The binder covers a stretch of strands, loops and helices on an actinomycete protein containing a malonyl-CoA:ACP transacylase (MAT) domain, where small hydrophobic residues lie among arginines and lysines. All structures here are predicted, and every verdict on binding is computed from them rather than measured.

Target sequence: MGVGLYRDEPVFQAAMDSFFAALGNDGKQLRDEWLSAVPGPLFDDASRAQPLLFGLGHALGAAVIARGVTPSALIGHSVGELAAAAVAKVFDVGAAGRIMAGRSRAMAKTVPGGMVAVAGTVGDVVPHLVGDVVVGAVNTPRQVVLAGPAEELQAVVRALAAHGFACQPARARQAFHSPVCAGAAAEFEAAFDGVRLSAPEITVVSTRTGLPVGPEQASTPEFWAAQLALPVQFWAALDTLLAVDGTHVLLEAGPGGSCAAMTRRHPAVREKRAKVLPLLPPAGQDPGLDVDVFDRSLTQLATVLHA

Starting binder, a 72-residue miniprotein and the first lead: MRFDDDDEDEYEEFLRRRLKEFKKLFLKILNEKRKKGVKFTPEEIEKKFQQLLDLFNFFDYEDPEEFIDRVL

Computed backbone of the complex, before any changes:
Amino acid sequence: MGVGLYRDEPVFQAAMDSFFAALGNDGKQLRDEWLSAVPGPLFDDASRAQPLLFGLGHALGAAVIARGVTPSALIGHSVGELAAAAVAKVFDVGAAGRIMAGRSRAMAKTVPGGMVAVAGTVGDVVPHLVGDVVVGAVNTPRQVVLAGPAEELQAVVRALAAHGFACQPARARQAFHSPVCAGAAAEFEAAFDGVRLSAPEITVVSTRTGLPVGPEQASTPEFWAAQLALPVQFWAALDTLLAVDGTHVLLEAGPGGSCAAMTRRHPAVREKRAKVLPLLPPAGQDPGLDVDVFDRSLTQLATVLHA
Amino acid sequence: MRFDDDDEDEYEEFLRRRLKEFKKLFLKILNEKRKKGVKFTPEEIEKKFQQLLDLFNFFDYEDPEEFIDRVL
């Protein structure tokens, strides 16, 4: 997951190191685990996985821009939206350590929970929800992610399965983007104390609202912190981004290909008015492929821009 | 400007190969269930395949064979 870029891409390396330094001793530990990681344990612990995903998204964005790309807009999924904000210079990477550590500490106090992806529309799925189980993300028109306390979520999933819905648990052990996280969101807001928040230098389309982030929103700590307890409106934000006339090239600034897979469901991509390019190879690939994938996607982007 | 089918990049080719491999695995498990006496209408097969496609981006988080088996 980006280890090859860390070795061979100087701007990516510098951005990752700045983020790790901002985390202090926790950053040292995260870096060592990342560079030597056995898959699974790192991704099962949100206090490590989420800061790492932030760091990767920010560093990939920085590296792309350093290669001469001028992004017209940014979109991020969940913690990826905070990475997009950092790429857009809403806050400095130096502050990101406190922001991510505060997010992780706030989430550590929540009850055990989870997230489950369901194949269905919001309208088909919502009637089956009970208790504190909610839609935590709308990733495509037919992929809804539920979030809630573990026992209630299991009960909802059993009911959905009995009604013929395919369900796939996510690895998260916390109920991100649900009311269970309201107290954590309020605590997370304090992590922005003393942080300078600026208007975005690059348009960020927020998954909280489905709309571009305004200067007053960007400078408001609550705007960013509350997303922890609010649904990820990924499809709505993607619609807004792709409603602009013309052709689009989208670069996935993260591991795993999840955002690319969701984005490829969009009519603009299916009708060949947009193209999605990876910046990292699929998970589990040789780190030596990281630079090859990164270079090839940027070369292909340059070919499209010169056409 | 539209991206042409002839302009497919390495990533689109990779995803197409993965979809082909996924479809092959789906058919394998479907046939195993048929050999055990489970019956499927063509409409049920189509629906279940579409649901798995709707969740395609989550396959790497679980053994794909176990996931398909649970859905079928």

## Trial 1: M1Y/F3Y/Q51R

Bottom line on M1Y/F3Y/Q51R: far poorer predicted binding. In the starting binder, N-terminal Met1 rests on target Thr247 and Val304, Phe3 nestles against target Val249 and the Lys272–Lys275 stretch, and Gln51 in helix 2 hydrogen-bonds to the backbone of target Gly164. The variant cannot be placed reliably, so its contacts offer no explanation and no single mutation can be blamed. The starting design remains the current lead.

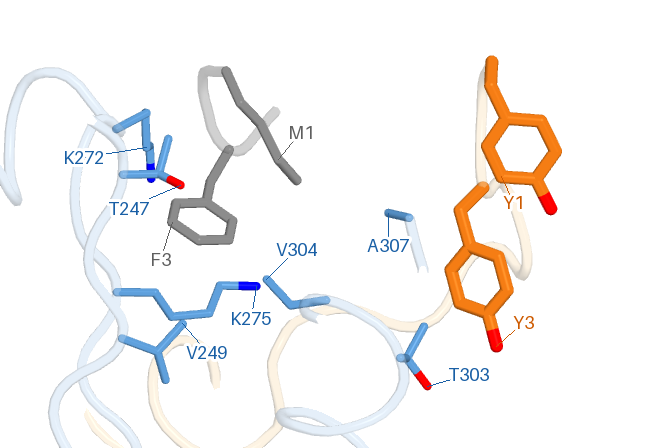
F3Y and M1Y, laid onto the earlier pose near target Thr247, Val249, Lys272 and Val304, with old side chains gray, new ones orange and target residues blue. The close-ups each come from a single predicted structure, whose polar contacts are dashed; the text follows the consensus of the predictions, so the two can differ.

## Trial 2: E8M/E10L/F56Y

After E8M/E10L/F56Y, the binder is expected to bind about as before. Leu10 in helix 1 still lies against target Arg296 but cannot form the salt bridge that Glu10 makes, which suggests the bridge is dispensable. Binder loop positions 8 and 56 only graze the target with either side chain. The mutations are not kept.

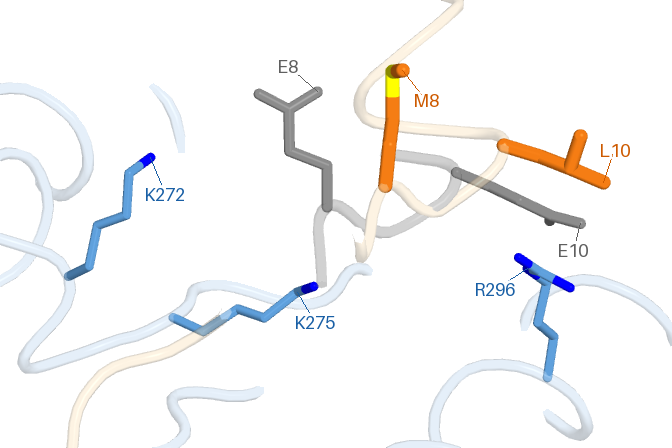
E10L and E8M, with target Lys272, Lys275 and Arg296.

## Trial 3: R2G

According to the structural model, R2G leaves binding essentially unaffected. Binder Arg2 leans on target Lys272, whereas glycine hardly reaches it. This contact between like-charged residues apparently contributes little, and the current lead stands.

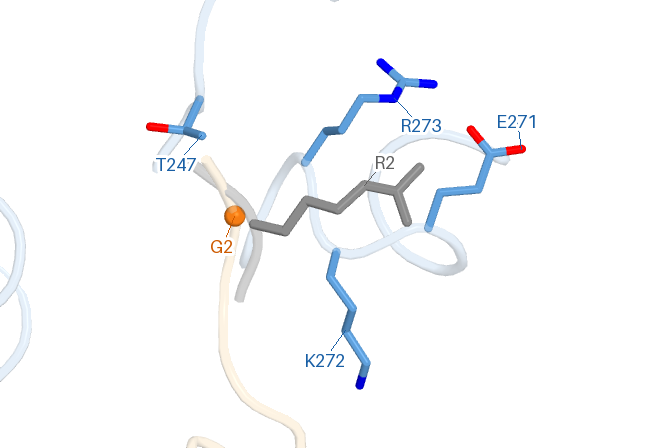
R2G beside target Thr247, Glu271, Lys272 and Arg273.

## Trial 4: M1P/F59D/Y61N

Bottom line on M1P/F59D/Y61N: improved predicted binding. Binder Pro1 keeps target Thr247 and trades Val304 for Gly246. In the loop after helix 2, Phe59 has no stable partner, while Asp59 meets target Gly257, Ala260 and Ala261 and forms a salt bridge with Arg264. Binder position 61 leaves target Arg171, with the new asparagine touching Pro282 and hydrogen-bonding to the backbone of Ala283.

Swapping an idle aromatic for a polar residue plausibly suits this arginine-rich surface, but the mutations cannot be credited separately. All three enter the current lead.

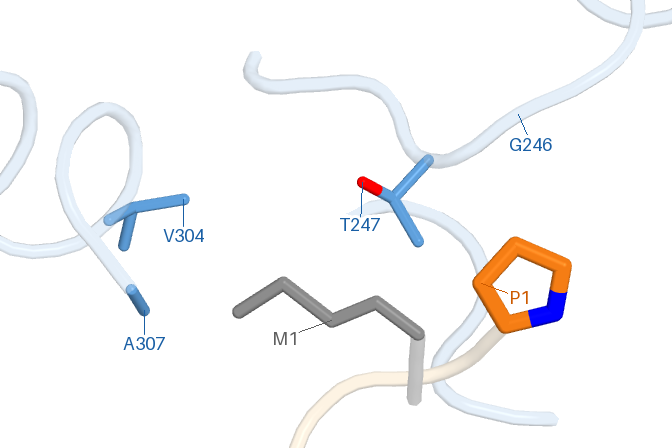
M1P with target Gly246, Thr247, Val304 and Ala307.

## Trial 5: F14W

After F14W, predicted binding stays about the same. Either ring at this helix 1 position lies on target Pro282, and the larger indole finds no additional partner. The current lead keeps Phe14.

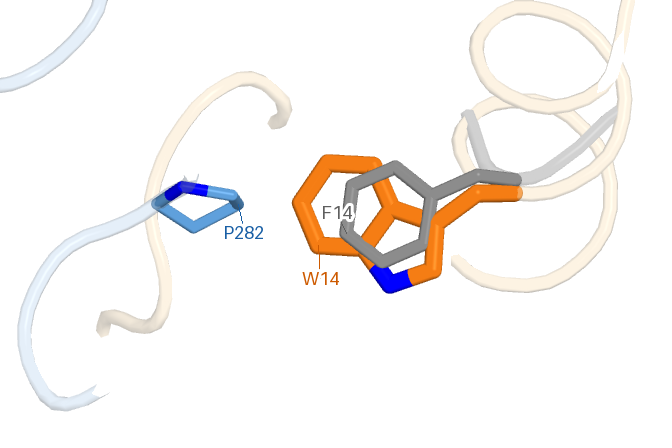
F14W against target Pro282.

## Trial 6: Y11W/N57S/D60P

According to the structural model, Y11W/N57S/D60P decreases binding. In helix 1, Tyr11 contacts target Arg264 and Pro278. In a shifted pose, Trp11 spreads over target Gly256, Gly257, Pro278, Pro281 and Pro282 and hydrogen-bonds to the Leu280 backbone.

Meanwhile, binder Ser57 loses the hydrogen bond from Asn57 to the backbone of target Gly256, and Pro60 loses Asp60's contact with that glycine. The loop's losses may outweigh the wider footprint, or tryptophan itself may fit poorly. None of the mutations is kept.

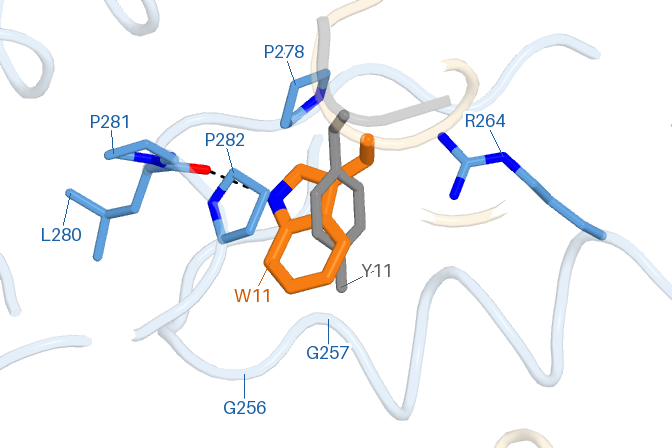
Y11W near target Gly256, Gly257, Arg264, Pro278 and Pro282, with the old binder laid onto the new pose.

## Trial 7: L15F

Bottom line on L15F: improved binding in the prediction. Leu15 in helix 1 reaches only target Arg264, while phenylalanine also covers Ala260 and Ala261. A broad ring probably suits the shallow surface left by these small side chains.

Nearby, binder Tyr11 leaves target Arg264 and gains a hydrogen bond to Glu252, so part of the benefit may be indirect. L15F joins the current lead.

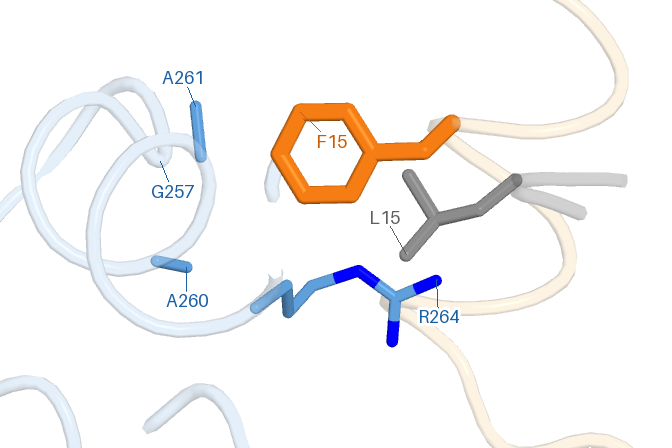
L15F with target Gly257, Ala260, Ala261 and Arg264.

## Trial 8: F58I

After F58I, the binder is predicted to bind more loosely. Phe58, in the loop after helix 2, fills a patch formed by target Ala117, Gln143, Val145, Gln168 and Ala170. Isoleucine sits instead by target Gly256 and Gly257, and the pose shifts. The smaller, branched side chain seems unable to replace the ring as an anchor, and Phe58 stays.

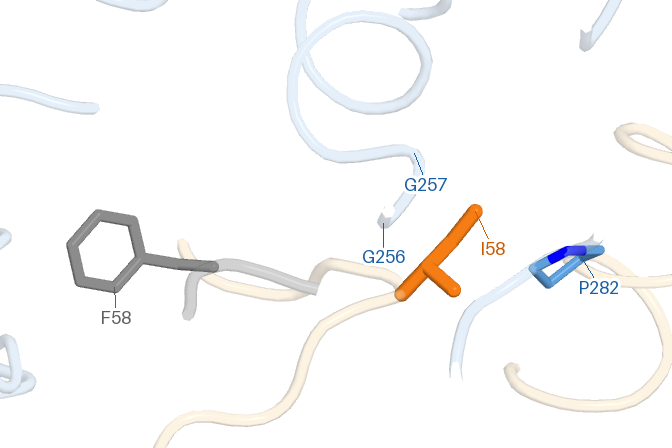
F58I near target Gly256, Gly257 and Pro282, with the old binder laid onto the new pose.

## Trial 9: E8D/L19E/R34Q

According to the structural model, E8D/L19E/R34Q makes no real difference to binding. Binder Glu8, Leu19 and Arg34 have no lasting target contacts. Asp8 adds a hydrogen bond from its backbone to target Gln300, Glu19 in helix 1 forms a salt bridge with target Arg264, and Gln34 stays out of the interface. The new polar pairs may barely repay the cost of displacing water. The current lead is unchanged.

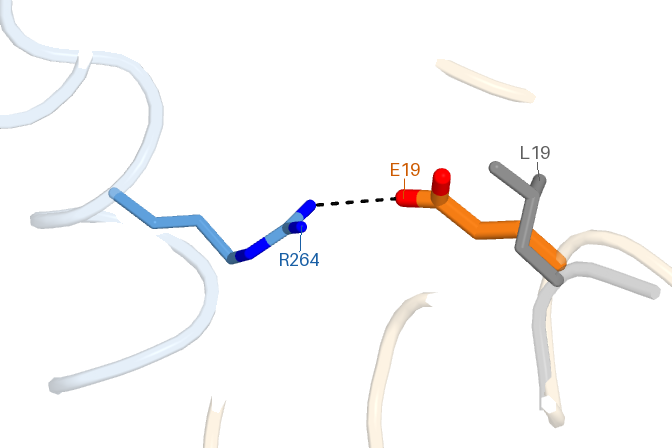
L19E with target Arg264.

## Trial 10: Y11W/K47R/N57S

Bottom line on Y11W/K47R/N57S: poorer predicted binding. Binder Trp11 retains most of the tyrosine's packing but loses target Glu252, hydrogen bond included. Arg47 in helix 2 gains a hydrogen bond to the backbone of target Gly164, which Lys47 only brushes. Binder position 57 is marginal before and after. Suspicion falls on position 11, though this trial does not isolate it, and the variant is dropped.

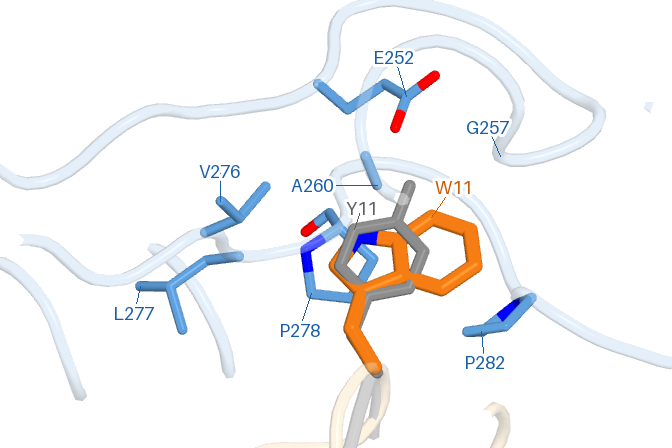
Y11W among target Glu252, Gly257, Ala260, Val276, Leu277, Pro278 and Pro282.

## Trial 11: R70F

After R70F, looser binding is predicted. Arg70 in helix 3 donates a hydrogen bond to the backbone of target Cys167. Phenylalanine has no side-chain donor and scarcely touches that residue. This part of the target strand appears to need a polar partner, so Arg70 stays.

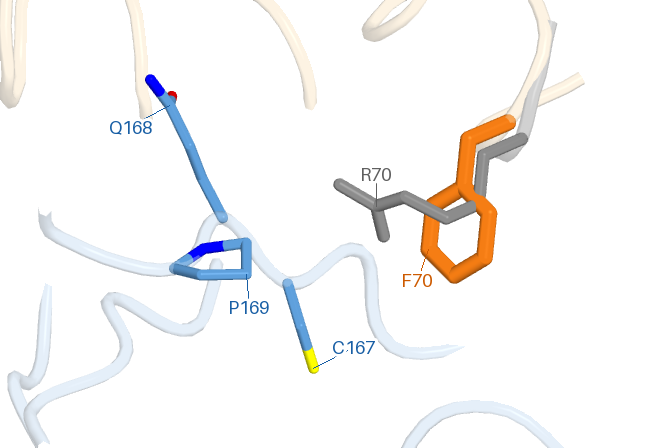
R70F beside target Cys167, Gln168 and Pro169.

## Trial 12: R2L/F3W/D59N

According to the structural model, R2L/F3W/D59N leaves binding about where it is. Binder Leu2 touches target Thr247 in place of Arg2's partners, Glu271 and Lys272. Trp3 stays at Phe3's site but loses target His248, Val249, Arg273 and Val304, along with the backbone hydrogen bond to Lys272.

Binder Asp59 pairs with target Arg171 in the current lead, rather than Arg264 as earlier. Asn59 gives up that salt bridge and hydrogen-bonds to the backbone of target Pro169. The contacts do not readily explain why these losses are tolerated. The mutations are not kept.

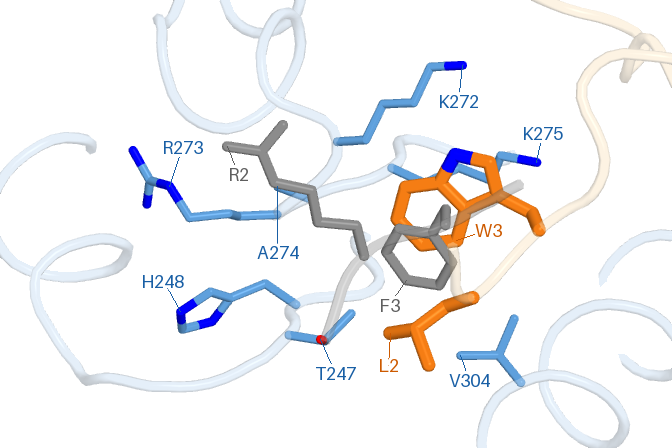
F3W and R2L, with target Thr247, His248, Lys272, Lys275 and Val304.

## Trial 13: Y11W

Bottom line on Y11W alone: poorer predicted binding. Like tyrosine, binder Trp11 contacts target Gly257, Ala260, Val276, Leu277, Pro278 and Pro282, but it misses Glu252. The tyrosine hydroxyl probably reaches that carboxylate in a way the indole cannot. This mutation could by itself account for the decline in trial 10, though not by the same route in trial 6, where the lead lacks the Glu252 bond. Tyr11 stays.

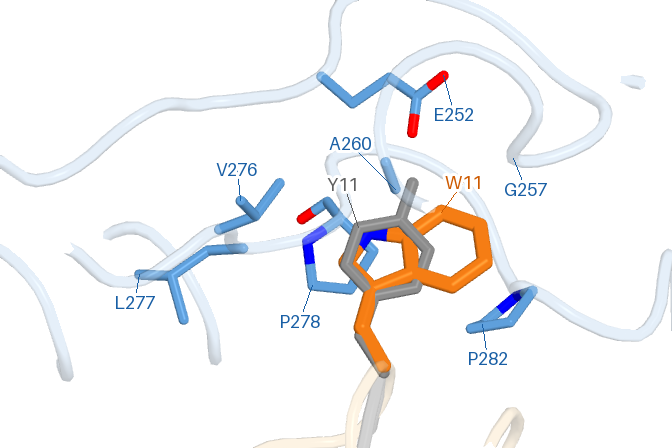
Y11W with target Glu252, Gly257, Ala260, Val276, Leu277, Pro278 and Pro282.

## Trial 14: Y11I/F15L/D60P

After Y11I/F15L/D60P, the binder is expected to bind more loosely. Binder Ile11 loses target Glu252, Ala260, Val276 and Leu277. Leu15 withdraws from target Ala260 and Ala261 and only skims Arg264. Loop residue Pro60 meets target Gly256, whereas Asp60 grazes Arg171. Losing both helix 1 rings is a plausible cause, although the proline may contribute. The variant is dropped.

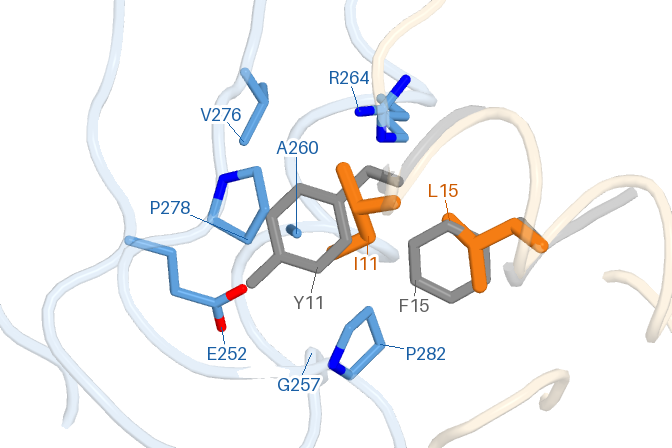
Y11I and F15L, with target Glu252, Ala260, Arg264, Val276 and Pro278.

## The resulting design

The best design overall comes from trial 7 and carries M1P/L15F/F59D/Y61N. Its interface is modelled with confidence, and it is predicted to bind better than the starting design.

Final binder: PRFDDDDEDEYEEFFRRRLKEFKKLFLKILNEKRKKGVKFTPEEIEKKFQQLLDLFNFDDNEDPEEFIDRVL

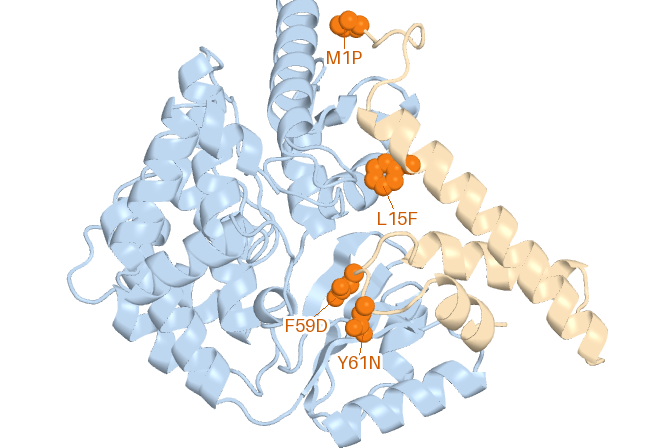
The whole final complex, with the target pale blue, the binder pale orange and side chains that differ from the start as orange spheres.

## What this target wants

The predictions favor aromatic anchors matched to their sites: binder Tyr11 reaching target Glu252, Phe15 over target Ala260 and Ala261, and Phe58 on the patch around target Ala117 and Val145. They also favor a hydrogen-bond donor such as arginine at binder position 70, facing the backbone of target Cys167.

Binder Phe3 by target Val249, Asp54 paired with target Arg142, and Leu55 on target Ala117–Ala119 also carry the modelled interface, though none is tested alone. Polar residues at binder positions 59 and 61 are favored as a package with Pro1, and position 59 does not appear to need a charge. Position 2 is permissive, and position 14 accepts either ring tried.

The predictions argue against tryptophan at binder position 11, smaller aliphatic side chains in place of the rings at 15 and 58, phenylalanine at 70, and the combinations M1Y/F3Y/Q51R and Y11I/F15L/D60P. Extra bulk or another salt bridge does not by itself promise tighter predicted binding.